Mutating a nanobody against a J domain-containing protein

The target, a J domain-containing protein from Alphaproteobacteria: MQWTNKKGPLPSKLDEMRARTPREILGVADTASIVEIKTRYRELVKTYHPDSVDPFMRSYSEEALKIINDAYARLTRE

The starting binder, a nanobody of 122 residues: QVQLQESGGGLVQAGGSLRLSCAVSGSISSLDAMGWYRQAPGKQREFVASIVSFGRTNYRDSVKGRFTISRDNAKNTVYLQMNSLKPEDTAVYYCNAVRLKGFNSLRFENYWGQGTQVTVSS

In silico complex, binder last:
């Protein structure tokens, strides 16, 4: 779906990301260990942290990181 | 395969206005963010304004209230409306676009235009 000018919701890769399972969001295998999950999470945080990106991407990275943090929290709770 | 072409630069007196355009060859919908950087002689390239795929905009503090970034999806074009121009806005303005291969990619693909000169005389 294309961007439309200024009205209505715009689908984005972040909308697709929200619809995935926590393991898919982090990009880890169904069999990934807790160590692998933590390792992948740290890579994503380094990539998307607002202090790590140019201001150009700050808004995107902030929103992406919220989705990533939520997925990690869901995978690491009992 | 994304190419970016800037236009709309020129010479203008302080207090004047210019509108920059950045035309995208290929689909603008594949891009996760677009925006503008600028570079004055002897200085590092600096962020000016951006618009991300879900519509949020960001501006360098020194241009807030004077510059407006917008998109026209039908024309595959991003605009920078520059009002109340000052001599310190003099620079080459570069269109930049970013694409992620996937929503959880660790790498951002950057595309750059060749630049358009903006000169603001006092």
């Amino acid at each position: 779906m294309q961007w439309t000018n200024k009205k209505g919701p715009l689908p984005s890769k972040l909308d697709e990301m929200r619809a995935r399972t926590p393991r898919e969001i982090l990009g880890v295998a169904d069999t990934a260990s807790i160590v692998e999950i933590k390792t992948r999470y740290r890579e994503l945080v380094k990539t998307y942290h607002p202090d790590s990106v140019d201001p150009f991407m700050r808004s995107y990275s902030e929103e992406a990181l919220k989705i990533i943090n939520d997925a990690y929290a869901r995978l690491t709770r009992e | 395969q994304v190419q970016l072409q800037e236009s709309g630069g020129g010479l203008v007196q302080a207090g004047g206005s210019l509108r920059l355009s950045c035309a995208v060859s290929g689909s603008i919908s594949s891009l996760d963010a677009m925006g503008w950087y600028r570079q004055a002689p002897g200085k590092q390239r600096e962020f000016v304004a951006s618009i991300v795929s879900f519509g949020r905009t960001n501006y360098r503090d020194s241009v807030k209230g004077r510059f407006t970034i917008s998109r026209d999806n039908a024309k595959n074009t991003v605009y920078l409306q520059m009002n109340s121009l000052k001599p310190e806005d003099t620079a080459v303005y570069y269109c930049n676009a970013v694409r992620l291969k996937g929503f959880n990619s660790l790498r951002f693909e950057n595309y750059w235009g060749q630049g358009t000169q903006v000169t603001v005389s006092s």

Every structure and binding effect described here is computed, and none is measured. Residues are numbered sequentially along each chain, without an antibody numbering scheme, and all mutations are in the binder.

The site combines helices and loops. In the starting model, target F56 rests against binder A33, Y37, F47, S50, N96 and V98, while target Y60 meets binder D32, V52, F54 and L100. The binder's CDR3 loop stretches across the helices, from target K13 and M17 to T47 and Y48. Each variant is built on the running best, initially the starting design, and compared with it.

1. What happens with S29A and A33Y in CDR1, plus A97T in CDR3? Prediction: binding is much weaker. Binder A33 originally lies against target F56, whereas S29 only grazes target M1 and A97 has no lasting contact. Tyrosine may be too large beside F56, but the variant has no reliable binding pose in which to check this.

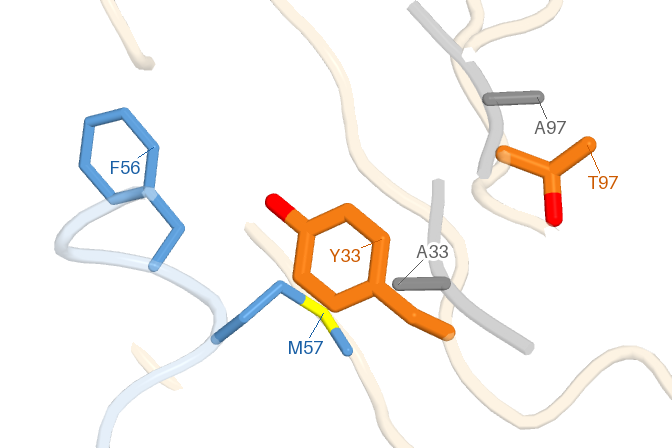
A33Y and A97T with target F56 and M57; close-ups show old side chains in gray, new ones in orange and target residues in blue. In every panel, a dashed line is a polar contact in that particular model; the discussion ignores those that don't recur across predictions.

2. How does the binder fare with L31F, S53K and F103L, one in each CDR? Prediction: the complex is strongly destabilized. Binder L31 and S53 only brush the target, but F103 covers target K13, M17 and R20. Leucine offers less surface than that ring, a possible cost, though the new placement is too uncertain to single out any mutation.

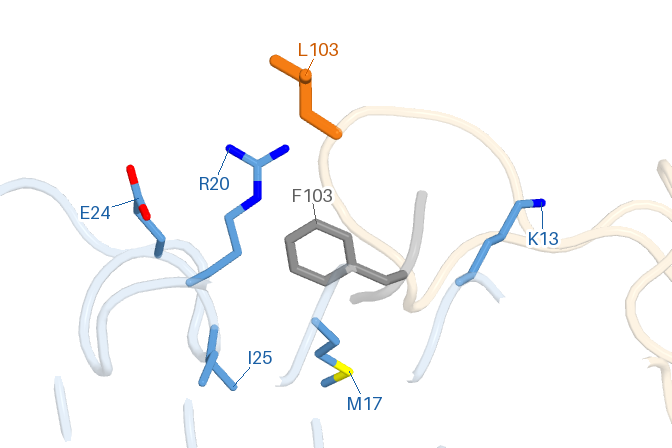
F103L, overlaid on the earlier pose, with target K13, M17 and R20.

3. What about F54Q in CDR2 with L100F in CDR3? Prediction: the variant is inferior by the score. Binder F54 lies on target L14, Y60 and E63, and L100 also touches Y60. Glutamine gives up a hydrophobic ring while phenylalanine adds bulk nearby. Either could disturb the fit, and no dependable pose emerges.

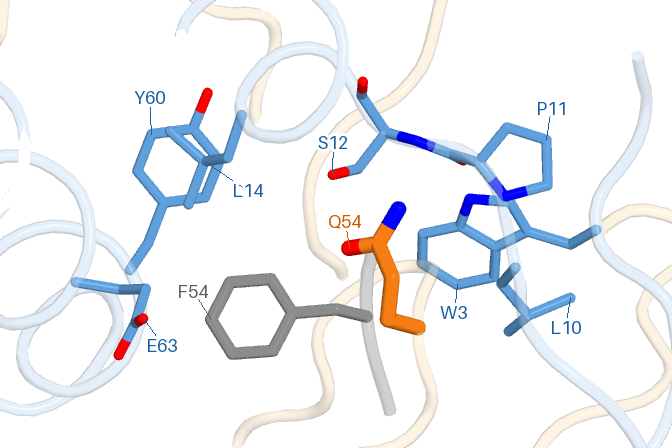
F54Q, overlaid on the earlier pose, with target L14, Y60 and E63.

4. Suppose each CDR changes, through S30N, F54K and S105K? Prediction: binding weakens greatly. Binder S30 hardly reaches target K13, and the S105 backbone hydrogen-bonds to target Y48. F54K puts a charge where a ring covered target L14 and Y60, which plausibly suits that surface poorly, but the model cannot place this variant with confidence.

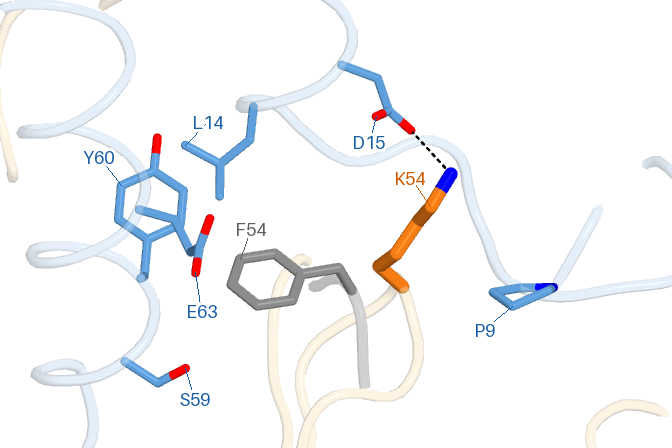
F54K with target L14, Y60 and E63.

5. What follows from S50F and N58M in CDR2, with L106H in CDR3? Prediction: the complex is destabilized. Binder S50 hydrogen-bonds to the backbone of target F56, and N58 to target S59; neither replacement side chain is suited to such bonds. Histidine also brings polarity where L106 meets target E43, L44 and T47. With the pose unresolved, these remain possible causes only.

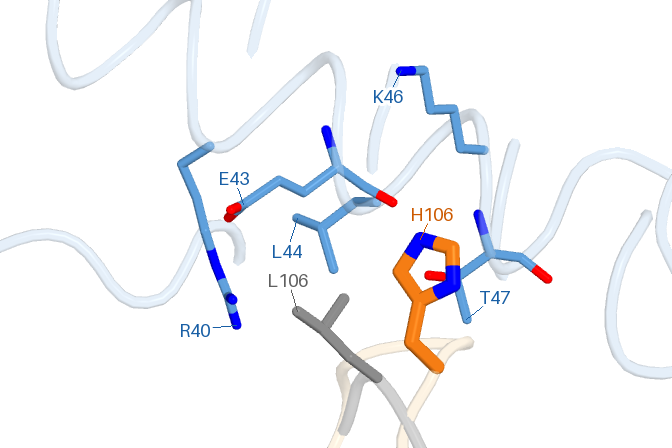
L106H, overlaid on the earlier pose, with target E43, L44 and T47.

6. And S50A with S53R, both in CDR2? Prediction: the variant is far inferior by the score. Alanine lacks the hydroxyl that binder S50 can offer the target F56 backbone. Arginine needs much more room than S53, which skims target W3, L10, S12 and Y60. No trustworthy pose shows which matters more.

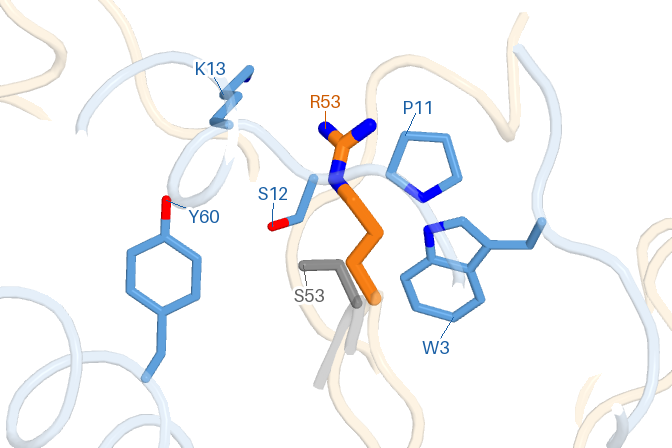
S53R, overlaid on the earlier pose, with target W3, S12 and Y60.

7. What do D32K in CDR1 and I51N in CDR2 do? Prediction: binding is much weaker. Binder D32 forms a salt bridge with target K13, so lysine could turn attraction into repulsion. Binder I51 has no stable target contact, though a polar replacement might unsettle the nanobody's own packing. Both are inferences, since the new pose is uncertain.

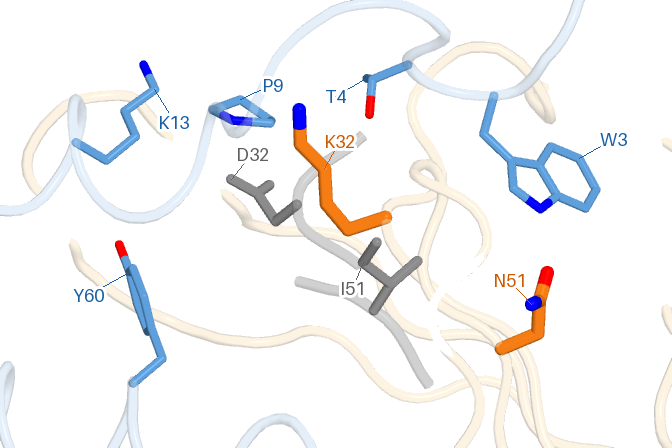
D32K and I51N with target K13 and Y60.

8. How does CDR3 respond to V98Y and F103G? Prediction: the pair destabilizes the complex. Tyrosine puts a broad ring where binder V98 meets target F56 and M57, and glycine removes the side chain covering target K13, M17 and R20. Crowding and lost packing are both plausible, with no firm pose to decide between them.

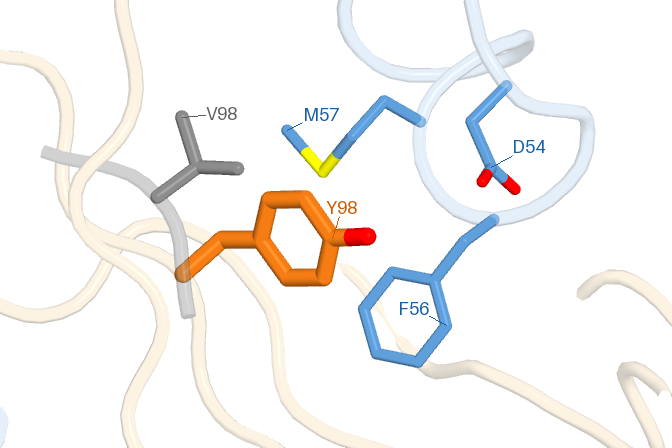
V98Y with target D54, F56 and M57.

9. What if S53F in CDR2 accompanies F103N in CDR3? Prediction: binding is far weaker. A large ring replaces the serine near target W3 and L10, while a small amide replaces the ring on target M17. Asparagine is probably a poor partner for methionine, although this variant also lacks a credible pose.

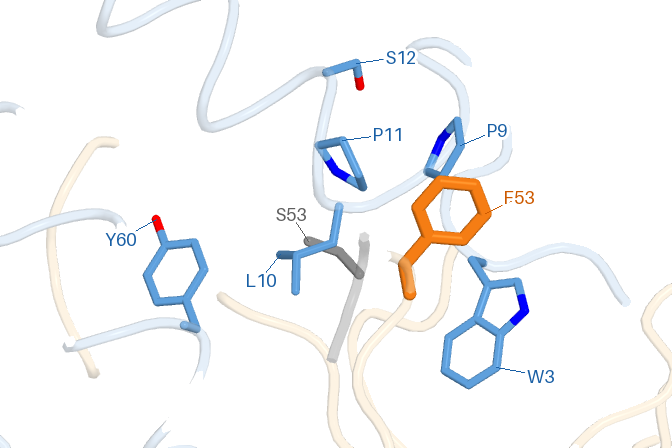
S53F with target W3, L10, S12 and Y60.

10. Where does S53I in CDR2 lead, combined with L100E and L106K in CDR3? Prediction: binding is about unchanged, and the running best stays. The binder shifts. Its E100 hydrogen-bonds to target Y48 and Y60, where L100 had a backbone bond to target K13 and packed against Y60. Binder K106 loses the leucine's contacts, and I53 just grazes target L10. Binder I28 and L31 gain packing on L10, while A33 leaves target F56, so gains and losses appear to cancel.

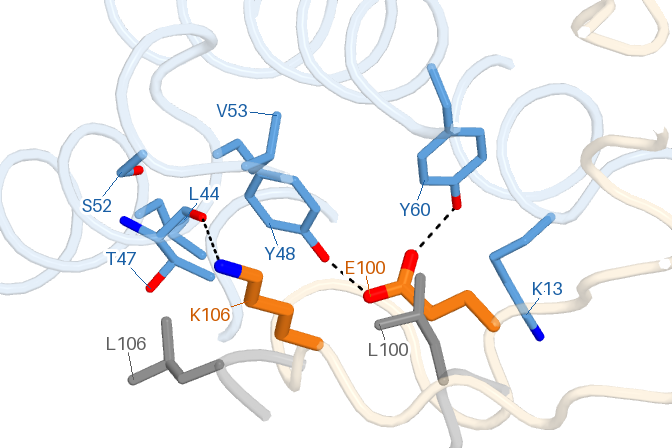
L100E and L106K with target T47, Y48 and Y60.

11. What comes of V52N and S53K in CDR2, plus L106Q in CDR3? Prediction: the variant is much inferior by the score. Amides replace two nonpolar side chains, binder V52 on target S59 and Y60, and L106 on target L44 and T47, while position 53 grows long and charged. Lost hydrophobic contact may contribute, but the binder's placement is unreliable.

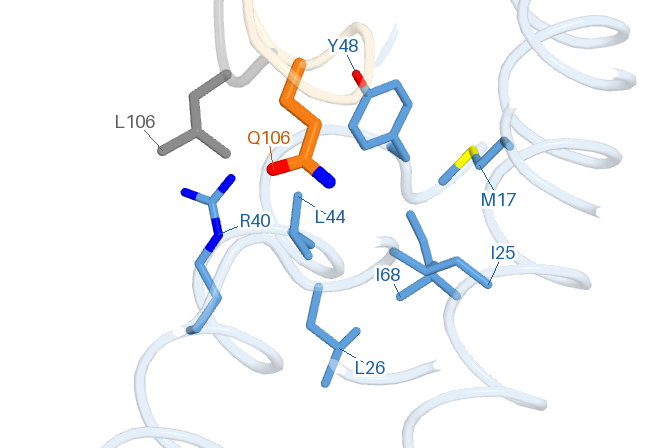
L106Q, overlaid on the earlier pose, with target R40, L44 and Y48.

12. What about T57Y and N58D in CDR2, with N104Y in CDR3? Prediction: binding is much stronger, and this variant becomes the running best. Binder D58 keeps the asparagine's hydrogen bond to target S59 and adds one to its backbone, while Y57 goes from no steady contact to brushing S59. Binder Y104 gives up bonds to target I25 and R40, keeps one to the E24 backbone, and packs against target M17 and G27. Binder F103 now reaches target L14 and Y48. Better seating of CDR3 may explain the gain, though no mutation is tested alone.

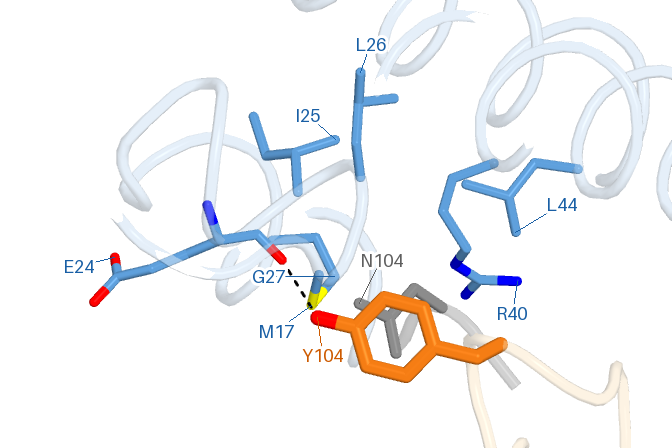
N104Y with target M17, E24, I25 and G27.

13. How do S53F and R56L, both in CDR2, compare? Prediction: they strongly destabilize the complex. Binder F53 finds no lasting contact where serine grazed target M1 and S12. Binder L56 touches target S59 and E63 but cannot keep the arginine's salt bridge to target E62. The pose moves, and binder D32 trades hydrogen bonds to target Y60 and the K13 backbone for a salt bridge with K13, apparently a poor exchange.

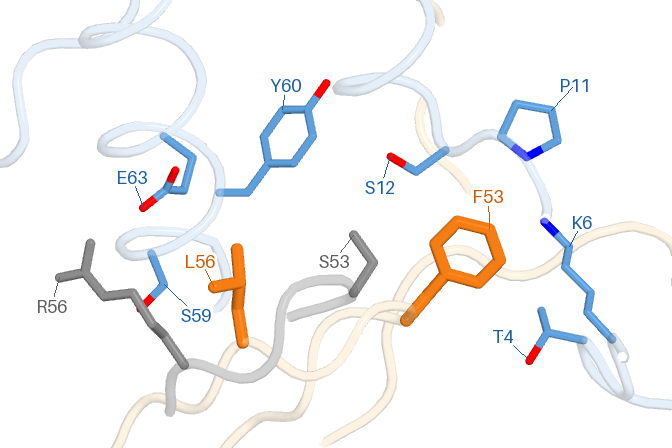
R56L and S53F with target S12, S59 and E63.

14. What is the effect of S30Y in CDR1 with V98K in CDR3? Prediction: the variant is superior by the score, and both mutations carry forward. Binder S30 only skimmed target L10 and P11, whereas Y30 lies against target S12 and K13. Binder K98 keeps the valine's contacts with target F56 and M57, presumably through its hydrocarbon stem. Binder S53 gains packing and a backbone-to-backbone hydrogen bond with L10, suggesting a closer hold on the target's N-terminal loop.

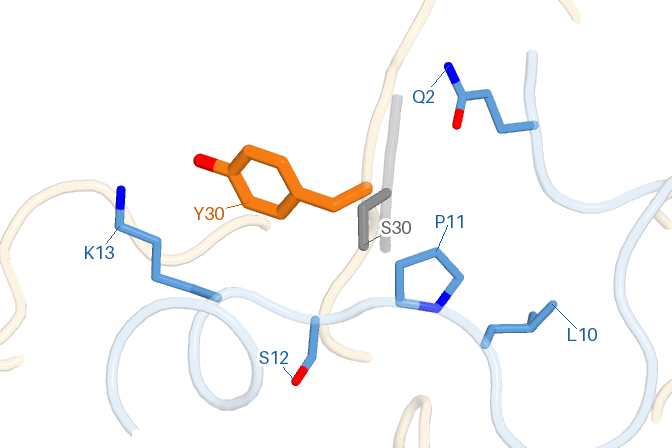
S30Y with target L10, P11, S12 and K13.

15. What happens with D32M in CDR1 and L106Y in CDR3? Prediction: binding is much weaker. Binder M32 still packs near target S12 and Y60 but loses the aspartate's hydrogen bonds to Y60 and the target K13 backbone. Binder Y106 keeps the leucine's contacts with target T47, Y48 and V53, reaches Y60 and bonds to target S61. Extra contact evidently need not help; the lost polar bonds may outweigh it.

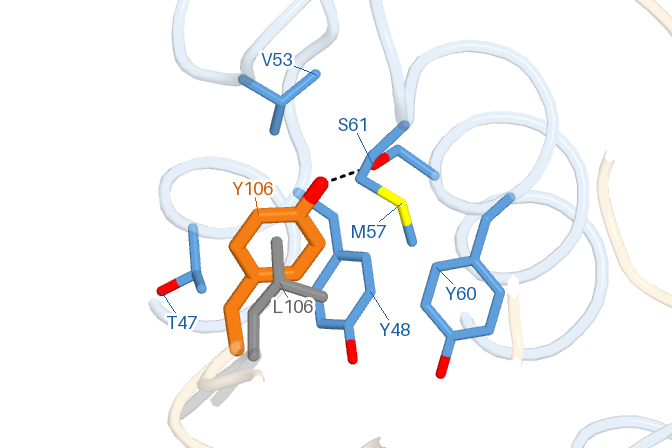
L106Y with target T47, Y48, Y60 and S61.

16. And S27F in CDR1, with K98L and F103Y in CDR3? Prediction: the complex is greatly destabilized. Binder F27 gains a contact with target M1, and L98 touches target F56 and M57 as lysine did. Binder Y103 hydrogen-bonds to target R20 but loses the phenylalanine's packing on target L14, Y48 and I68. Its hydroxyl may keep the ring out of that hydrophobic pocket.

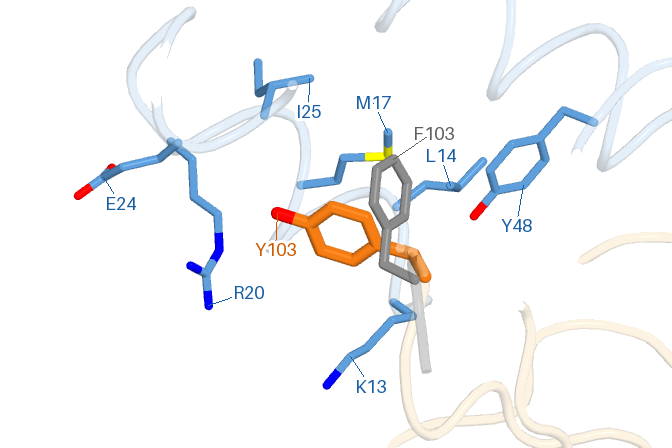
F103Y with target L14, M17, R20 and Y48.

17. What do V52T in CDR2 and G102D in CDR3 bring? Prediction: binding is stronger, making this the running best. Threonine, shaped much like valine, keeps the packing on target S59 and Y60, and position 102 has no steady contact before or after. Binder D58 adds packing on S59 and F103 on target I25, while Y104 leaves target L44. These small changes do not clearly explain the gain.

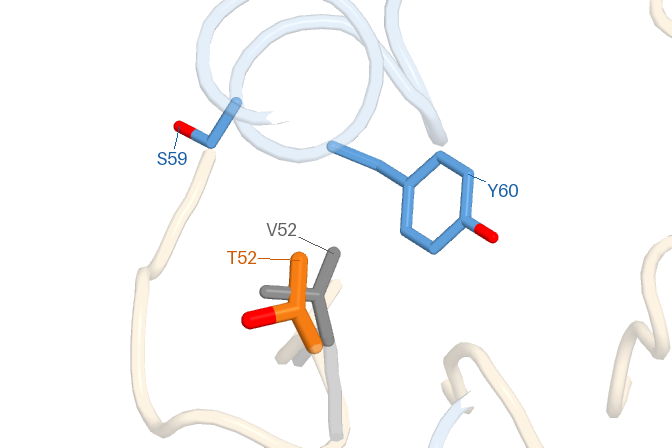
V52T with target S59 and Y60.

18. What results from D32M in CDR1 with F103I in CDR3? Prediction: the variant is far inferior by the score. Methionine again removes the hydrogen bonds of binder D32. Binder I103 retains a backbone bond to target Y48 but none of the ring's packing on target L14, M17, I25, Y48 and I68, suggesting that hydrophobicity without the right shape is insufficient. Binder L31 and S53 also lose bonds to the target's N-terminal loop.

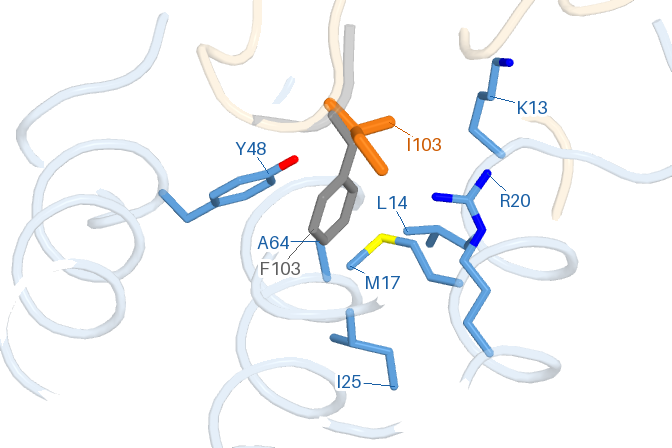
F103I with target L14, M17, I25 and Y48.

The best design overall is variant 17, carrying S30Y, V52T, T57Y, N58D, V98K, G102D and N104Y. Its predicted binding is much stronger than the starting design's, and its interface is modelled with confidence.

Its sequence: QVQLQESGGGLVQAGGSLRLSCAVSGSISYLDAMGWYRQAPGKQREFVASITSFGRYDYRDSVKGRFTISRDNAKNTVYLQMNSLKPEDTAVYYCNAKRLKDFYSLRFENYWGQGTQVTVSS

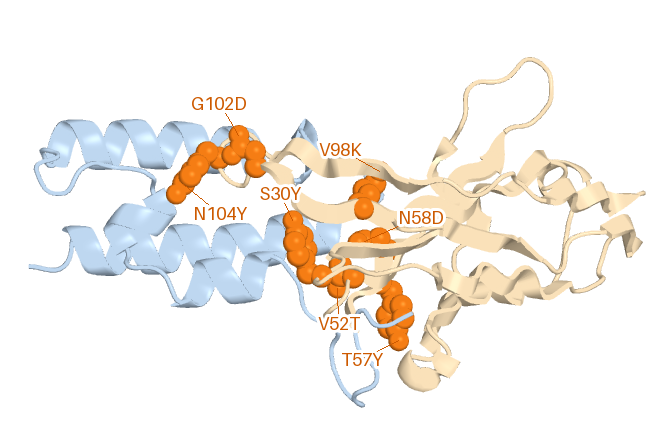
The whole final complex, with the target pale blue, the binder pale orange and side chains that differ from the start as orange spheres.

What does this target want from a binder? Since mutations always come in groups, the answer for each position is an inference. The predictions favor phenylalanine at binder 103, filling the pocket of target L14, M17, I25, Y48 and I68, with Y104 alongside. They favor aspartate at binder 32, bonding to target Y60 and the K13 backbone, and at 58, bonding to target S59 and pairing with target R58. Around target F56 and M57, they favor small binder A33 and S50, aromatic Y37 and F47, and the flexible K98. Binder F54 and a compact T52 suit target Y60, while binder R56 pairs with a nearby target glutamate. Binder Y30, L31 and a small S53 hold the target's N-terminal loop.

The predictions weigh against replacing binder D32, F54 or F103, against lysine, arginine or phenylalanine at 53, and against adding bulk beside target F56. New contacts seem to help most when these anchors stay in place.